# Substitutions in a minibinder against alkylmercury lyase

The target is alkylmercury lyase from Actinomycetes.

Target sequence: MRAQLLYFDGCPNWHVADARLREALRMVGSDAKVERVLITTQEQAEHWAFHGSPSLLLDGQDPFAQPGAPVGLSCRLYRTANGVAGSPTMEELVAAIQSASSPQLAENGPQPTRAIRRSRRRSAPLSPL

Starting binder sequence: SELEEFLKNFKDEEVREMLREEFRKHPKLMKEIIEIYKQTPPEYRKEYNAEIVWFIKELRKQQ

Predicted structure:
């Protein structure tokens, strides 16, 4: 599993999210390292679909994405079980990691037309600088 | 008040009233948003204003 923390320096809540994400990965027994991605320009924010600092990607997908969320260099607000905060809770991060670590969804399902199984998202060499 | 001082950062009176209503209903929401705003450097506050407005509008839809 790939875990990326997207952040920009103007919003200090990324420190809290970074610490929580690392602990959540440890709690679920994952050896994944947290990759920190610094966003500094609007072009980068658009490229990453950055909905504000901090954002989290698990295997390239934001588990907390909401339709219509603004893209840009901003602090991000989360609606959590404990109220509004600048980061998901530990419990929400654990749940998101567990859900992302269980690829039992539609990705394995479509066999009605072709029986070729390909997992390009996992075996593709995706190392953009 | 702390709320009224914060609302000066928004020029649209309709937005100010929306924020005033939601912050009075939810004092923890108000406290968290204002605290993050104070920690946000001034050059990034305009973009954070847009995040706050969007976020509050989404909360109002869900009541």
């Amino acid at each position: 599993m790939r875990a990326q923390l997207l952040y920009f320096d103007g919003c200090p809540n990324w420190h809290v999210a970074d610490a929580r994400l690392r602990e959540a990965l440890r709690m679920v027994g994952s050896d994944a390292k947290v990759e920190r991605v610094l966003i500094t320009t609007q072009e980068q924010a658009e490229h990453w679909a950055f909905h504000g600092s901090p954002s989290l990607l698990l295997d390239g997908q934001d588990p907390f994405a909401q339709p219509g969320a603004p893209v840009g260099l901003s602090c991000r607000l989360y609606r959590t079980a404990n109220g509004v905060a600048g980061s998901p809770t530990m419990e929400e991060l654990v749940a998101a990691i567990q859900s992302a670590s269980s690829p039992q969804l539609a990705e394995n399902g479509p066999q009605p037309t072709r029986a070729i199984r390909r997992s390009r998202r996992r075996s593709a060499p995706l190392s953009p600088l | 008040s702390e709320l009224e001082e914060f609302l000066k950062n928004f020029k649209d009176e309709e937005v100010r009233e929306m924020l005033r209503e939601e912050f009075r209903k939810h004092p923890k929401l108000m406290k968290e948003i204002i605290e993050i705003y104070k920690q946000t450097p001034p050059e990034y506050r305009k973009e954070y204003n847009a995040e706050i407005v969007w976020f509050i509008k989404e909360l109002r839809k869900q009541q």

All structures and outcomes described here are computed predictions, and none has been measured in an experiment.

## Variant 1: Tyr56 and Glu62

Tyrosine in place of the binder's Ile56, with glutamate in place of Gln62, is predicted to diminish binding. In the starting design, Ile56 has no steady target contact, while Gln62 hydrogen-bonds to target Arg79. Glutamate could in principle pair with that arginine, but the variant cannot be placed reliably on the target, so the cause is unclear. The starting sequence remains the working design.

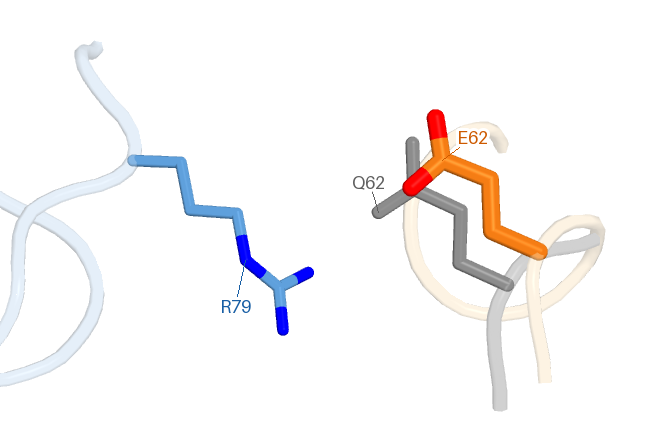
Glutamate in place of Gln62 near target Arg79, with the old side chain gray, the new one orange and the target blue. Each close-up shows one of several predicted models, with close polar atoms joined by dashes; only those that persist from model to model count as bonds in the text.

## Variant 2: Leu33 and Glu39

Leucine in place of Ile33 and glutamate in place of Gln39 are together predicted to be harmful. The original residues rest against target Leu77 and Pro12, respectively. Both substitutions roughly preserve size, one moving a branch and the other adding a charge, yet the modelled complex becomes too uncertain to read. Neither is kept.

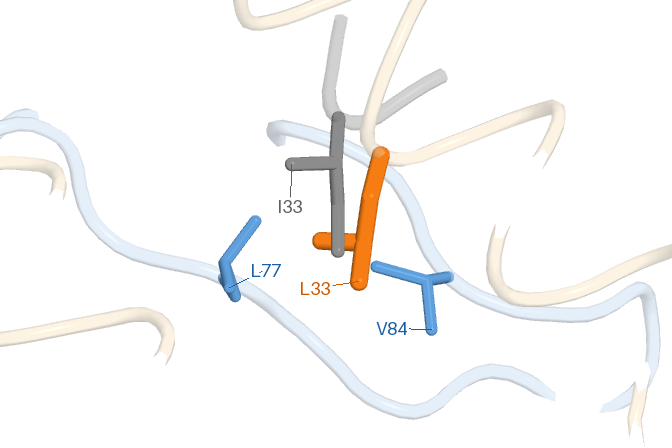
Leucine in place of Ile33, beside target Leu77 and Val84.

## Variant 3: Met32 and Asn36

With methionine in place of Glu32 and asparagine in place of Ile36, binding is predicted to diminish. In the working design, Glu32 lies against target Ala85 and Ile36 against target Cys75. A polar amide at position 36 may suit this nonpolar contact poorly, though no dependable arrangement emerges to check that idea. The pair is dropped.

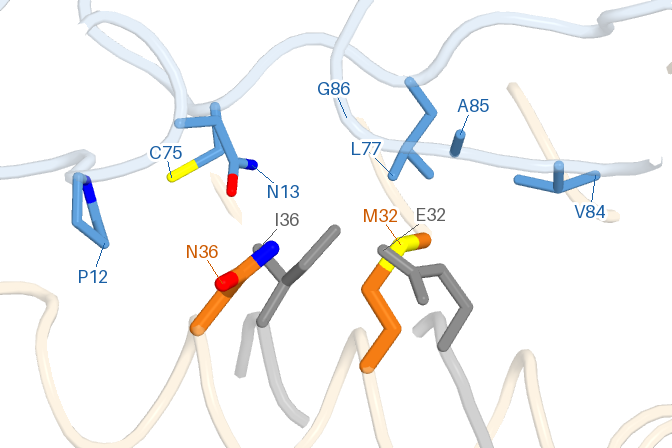
Methionine in place of Glu32 and asparagine in place of Ile36, with target Cys75, Leu77, Val84 and Ala85.

## Variant 4: Leu51

Leucine in place of Glu51 is predicted to be harmless, leaving binding about the same. Glu51 touches target Leu77 and hydrogen-bonds to its backbone. Leucine meets target Pro70 instead, and binder Glu47 loses contact with target Leu73. The glutamate's hydrogen bond appears dispensable, perhaps because the new nonpolar contact compensates. The working design is unchanged.

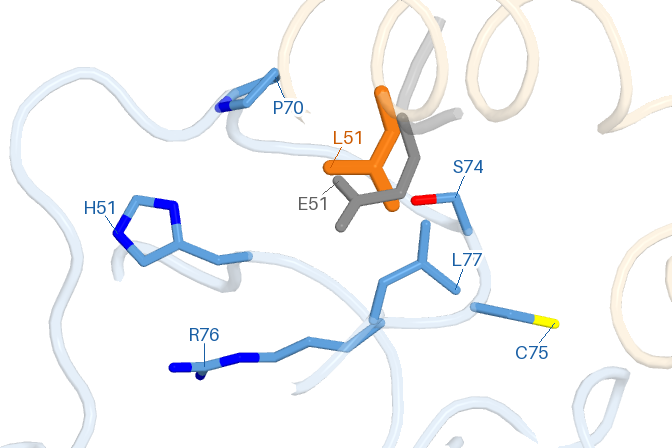
Leucine in place of Glu51, among target His51, Pro70, Ser74 and Leu77.

## Variant 5: Tyr32

On its own, tyrosine in place of Glu32 is predicted to be harmful. Glu32 sits against target Ala85, whereas the variant has no trustworthy position on the target. An aromatic ring may be a poor replacement for a flexible, charged side chain here, although no new contacts are available to explain the result. Glu32 stays.

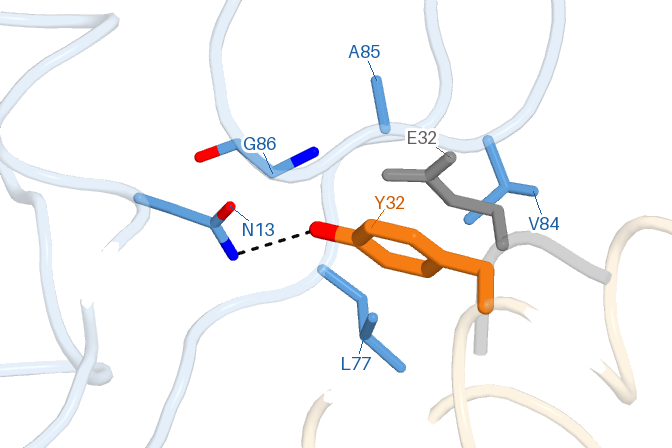
Tyrosine in place of Glu32, near target Val84, Ala85 and Gly86.

## Variant 6: Asn36 and Thr41

Combining asparagine in place of Ile36 with threonine in place of Pro41 is predicted to diminish binding. Ile36 normally meets target Cys75, and Pro41, in a binder loop, meets target Gly10. The variant's placement is uncertain, and it is set aside. Removing proline may loosen the loop, and Asn36 again accompanies a setback, but neither effect is isolated.

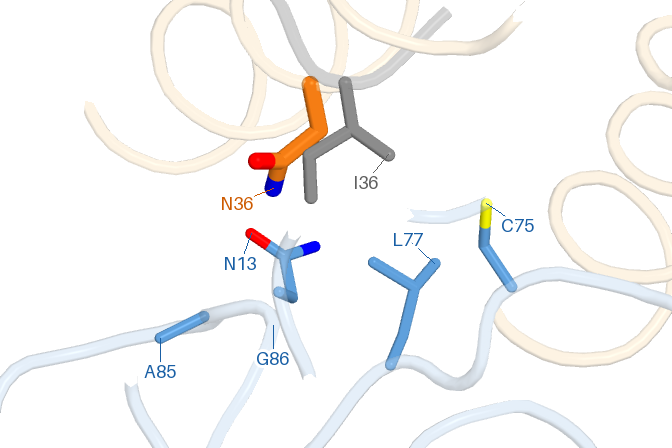
Asparagine in place of Ile36, with target Asn13, Cys75, Leu77 and Ala85.

## Variant 7: Gln33 and Val36

Glutamine in place of Ile33, alongside valine in place of Ile36, is predicted to be harmful. These isoleucines on the binder's third helix cover target Leu77 and Cys75. Making one polar and the other smaller plausibly erodes a hydrophobic patch, though the complex is too poorly defined to show it. Both isoleucines remain.

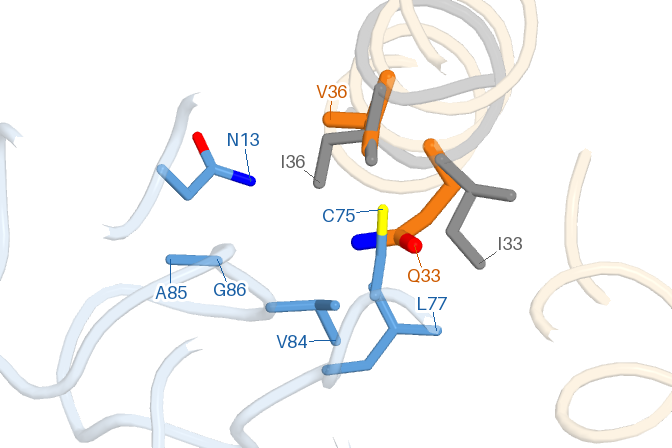
Valine in place of Ile36 and glutamine in place of Ile33, overlaid on the earlier design's pose near target Cys75, Leu77 and Val84.

## Variant 8: Gly1 and Arg51

Glycine in place of Ser1 and arginine in place of Glu51 are predicted to boost binding. Position 1 has no lasting target contact before or after. Arg51, on the fourth helix, gives up the glutamate's contacts with target Leu77, lies along Pro70, and hydrogen-bonds to target Ser74 and the backbones of target His51 and Pro70.

Elsewhere, binder Ile33 shifts from target Leu77 to Val84, and binder Ile36 from target Cys75 to Leu77. Arginine's reach and hydrogen-bond donors make it the likelier contributor, but it is not tested alone. Both substitutions enter the working design.

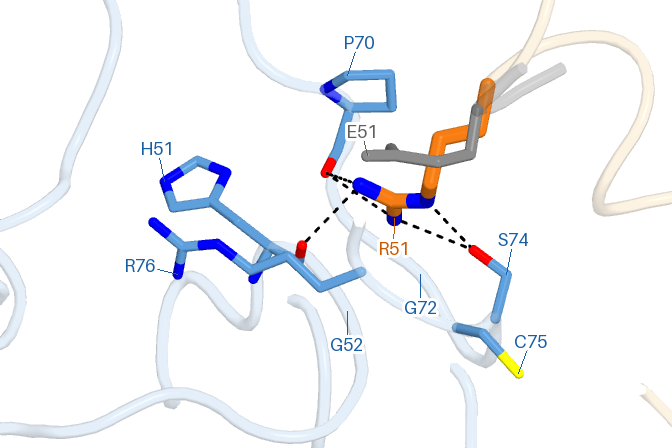
Arginine in place of Glu51, with target His51, Pro70 and Ser74.

## Variant 9: Met55 and Val62

Binding is predicted to diminish sharply with methionine in place of Phe55 and valine in place of Gln62. Phe55 spans target Leu77, Arg79 and Val84. Methionine no longer reaches Val84, and binder Glu32 also loses its hold on that residue. Position 62 only grazes target Arg79 in either form. Losing the broad aromatic ring may therefore be the greater cost, and the pair is discarded.

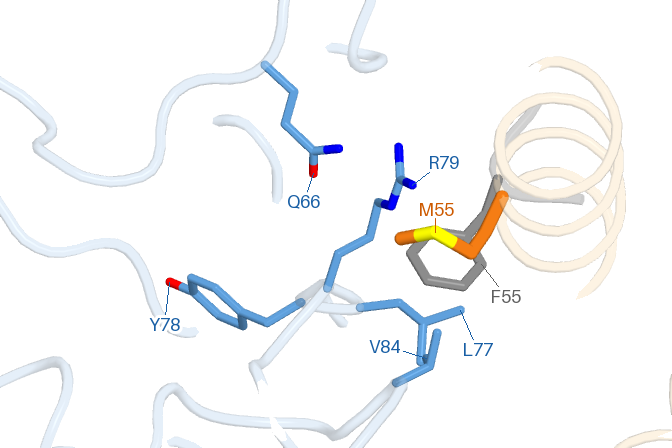
Methionine in place of Phe55, near target Leu77, Tyr78, Arg79 and Val84.

## Variant 10: Asp32 and Arg52

Aspartate in place of Glu32, together with arginine in place of Ile52, is predicted to be very harmful. Aspartate preserves the contact and backbone hydrogen bond with target Val84. Ile52 brushes target Leu77, and arginine brushes both Cys75 and Leu77. These small differences do not explain so large a loss, though a charge may be costly in a formerly hydrophobic position. Neither substitution is retained.

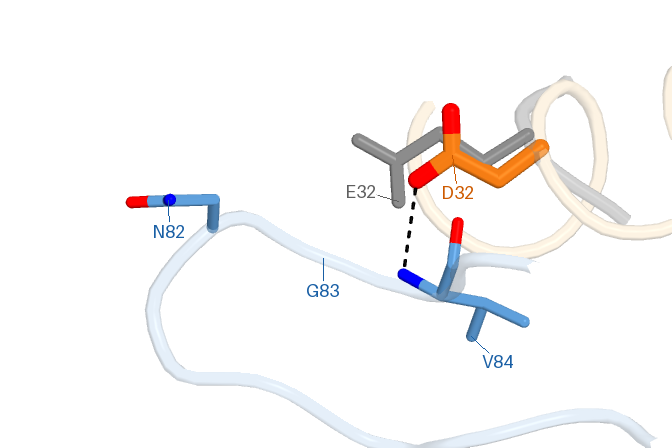
Aspartate in place of Glu32, beside target Asn82, Gly83 and Val84.

## Variant 11: Phe29

Phenylalanine in place of Leu29 is predicted to diminish binding. Both side chains lie against target Gly83 and Val84, so the contacts offer no explanation. The larger, rigid ring may simply fit less comfortably beside this target loop. The working design keeps leucine.

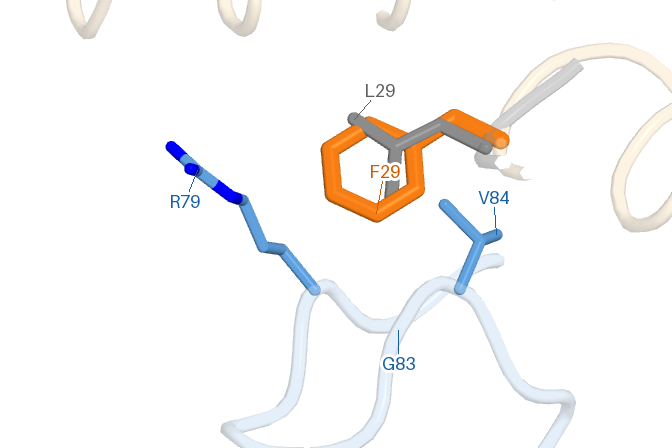
Phenylalanine in place of Leu29, with target Arg79, Gly83 and Val84.

## Variant 12: Asn51 and Trp55

The pairing of asparagine in place of Arg51 with tryptophan in place of Phe55 is predicted to be harmful. Asparagine still touches target Pro70 and bonds to Ser74, but lacks arginine's hydrogen bonds to the target backbone. Tryptophan keeps phenylalanine's partners and adds a bond to the backbone of target Leu77, while binder Leu59 loses target Arg79. Either substitution could be responsible, and both are dropped.

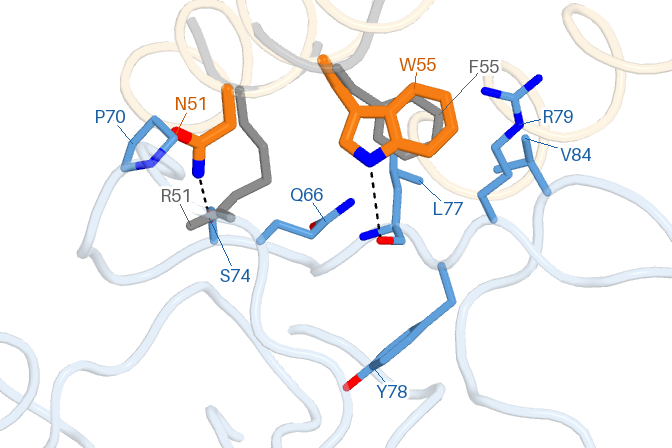
Asparagine in place of Arg51 and tryptophan in place of Phe55, with target Pro70, Ser74, Leu77 and Arg79.

## Variant 13: Tyr47

Tyrosine in place of Glu47 is predicted to be helpful. Where glutamate only skims target Leu73, tyrosine settles against Phe8, Leu73 and Ser74, and its backbone hydrogen-bonds to that of target Cys75. Binder Tyr48 also takes over from Gln39 in bonding to target Asn13. Closer engagement of the target loop around Leu73 probably accounts for the gain, and Tyr47 joins the working design.

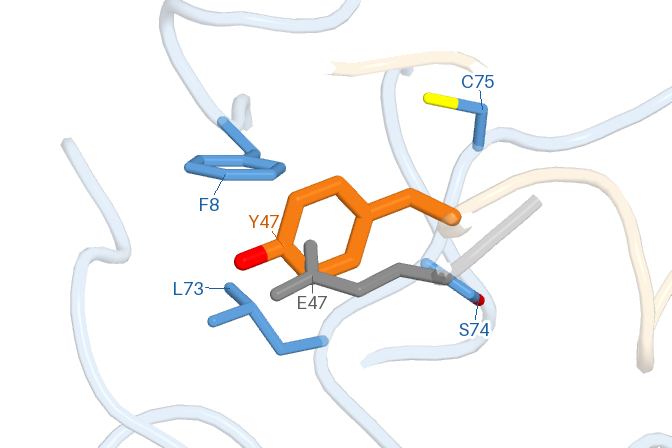
Tyrosine in place of Glu47, with the old binder overlaid on the new pose beside target Phe8, Leu73, Ser74 and Cys75.

## Variant 14: Gln44 and Thr55

Glutamine in place of Tyr44 and threonine in place of Phe55 are predicted to diminish binding. Position 44 keeps target Gly10 but trades Phe8 for Pro12. The short threonine loses target Arg79 and Val84 and scarcely reaches Leu77, while binder Leu29 and Leu59 also lose contacts. Reduced aromatic packing is a plausible cause, although the two rings' shares cannot be separated. Both rings stay.

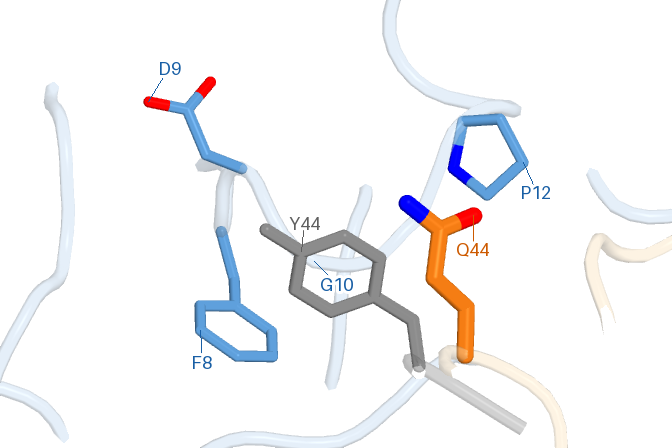
Glutamine in place of Tyr44, near target Phe8, Gly10 and Pro12.

## Variant 15: Ile48 and Val56

Isoleucine in place of Tyr48, with valine in place of Ile56, is predicted to be strongly harmful. Tyr48 hydrogen-bonds to target Asn13 and touches Cys75 and Leu77, whereas isoleucine retains only Cys75. Position 56 stays off the interface. Losing a side chain able to hydrogen-bond may matter, although an effect of valine on the binder's fold cannot be excluded. The working design stands.

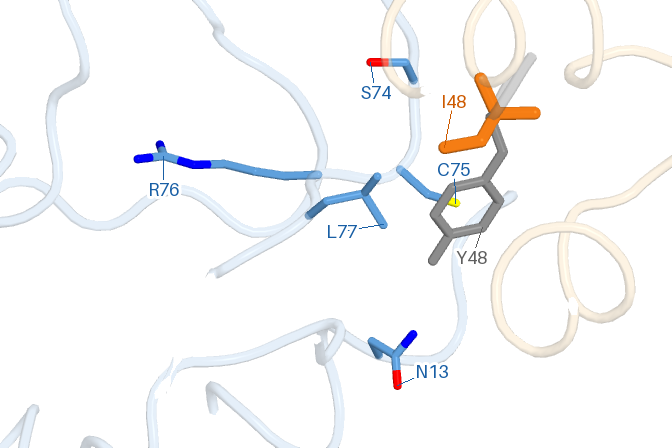
Isoleucine in place of Tyr48, with target Asn13, Cys75 and Leu77.

## Variant 16: Gln48

Glutamine in place of Tyr48 is predicted to boost binding. It gives up tyrosine's contacts with target Asn13 and Leu77, fits against Ser74 and Cys75, and hydrogen-bonds to the Cys75 backbone. Binder Lys28 gains a bond to the backbone of target Asn82, while binder Tyr47 leaves target Phe8. Taken with the isoleucine variant, this suggests that hydrogen bonding matters more than hydrophobic bulk at position 48. Gln48 is carried forward.

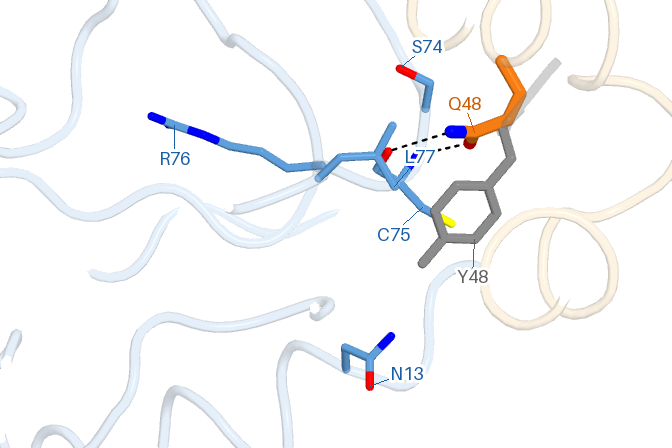
Glutamine in place of Tyr48, with target Asn13, Ser74, Cys75 and Leu77.

## Variant 17: Asn47 and Ala51

Together, asparagine in place of Tyr47 and alanine in place of Arg51 are predicted to be helpful. By now Tyr47 makes only glancing contact with target Gln42, Leu73 and Ser74, and asparagine instead sits against Leu73 and bonds to its backbone. Alanine forfeits arginine's hydrogen bonds and lightly touches target Pro70, Ser74 and Leu77. Binder Thr40 gains contact with target Cys75.

Smaller side chains may let the helix settle better against this loop, but the contacts do not fully explain the gain, and neither substitution can be credited alone. Both pass into the working design.

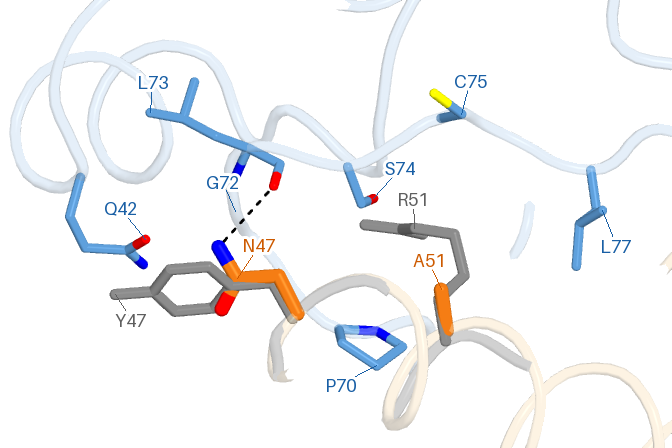
Alanine in place of Arg51 and asparagine in place of Tyr47, with target Pro70, Leu73, Ser74 and Leu77.

## Variant 18: Ile28 and Leu32

With isoleucine in place of Lys28 and leucine in place of Glu32, binding is predicted to diminish. Lys28 and Glu32 hydrogen-bond to the backbones of target Asn82 and Val84, respectively. Isoleucine makes no steady contact, leucine offers only nonpolar contact with target Leu77, Val84 and Ala85, and binder Gln39 loses its bond to target Asn13. The added packing apparently fails to repay the lost hydrogen bonds, and the pair is not adopted.

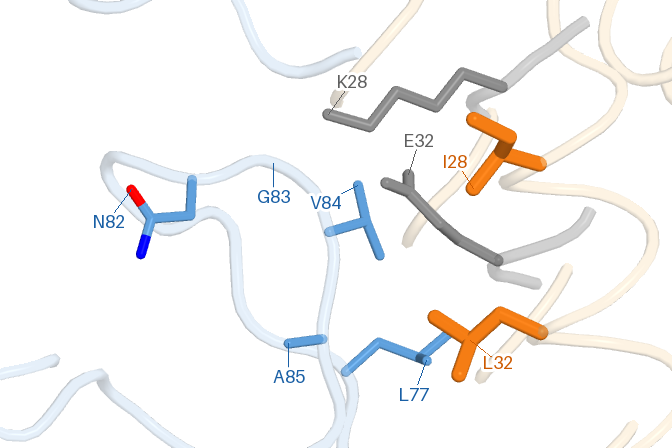
Leucine in place of Glu32 and isoleucine in place of Lys28, with target Leu77, Asn82, Val84 and Ala85.

## The final design

The best design overall is variant 17, which is predicted to bind far better than the start and has a confidently modelled interface. It carries glycine in place of Ser1, asparagine in place of Glu47, glutamine in place of Tyr48 and alanine in place of Glu51.

Final binder sequence: GELEEFLKNFKDEEVREMLREEFRKHPKLMKEIIEIYKQTPPEYRKNQNAAIVWFIKELRKQQ

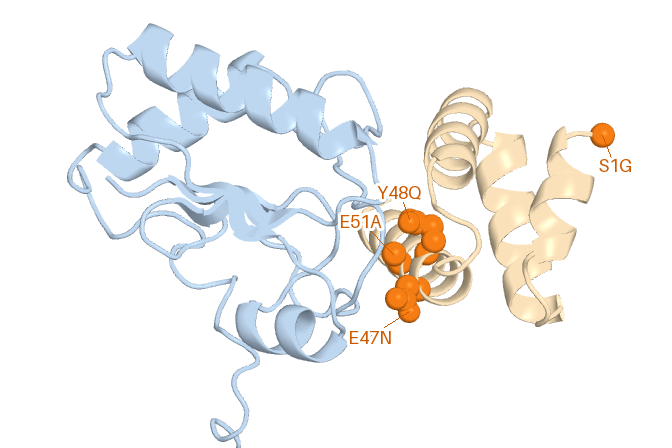
The whole final complex, with the target pale blue, the binder pale orange and the side chains that differ from the start as orange spheres.

## What this target wants from a binder

The site consists mostly of loops, and the predictions favor a hydrophobic center bordered by hydrogen bonds to the target backbone. At the center, binder Phe55 covers target Leu77, Tyr78, Arg79 and Val84, supported by the binder's aliphatic Leu29, Ile36 and Leu59. Binder Pro41 and Tyr44 meet the region around target Phe8. Binder Trp54 lies across the target loop from Gln66 to Pro70, though no variant tests it.

Along target Leu73 to Cys75, the predictions favor neutral amides at binder positions 47 and 48, with Asn47 accompanied by a small Ala51. They also favor keeping polar side chains at binder positions 28 and 32, where lysine and glutamate reach the backbones of target Asn82 and Val84. Binder Gln39 and Gln62 add hydrogen bonds to target Asn13 and Arg79.

The clearest things to avoid, according to the predictions, are phenylalanine at binder position 29 and tyrosine at 32, each unfavorable alone. Replacing Phe55 or Ile36, or introducing Ile48 or Arg52, also looks risky, although that evidence comes only from paired substitutions.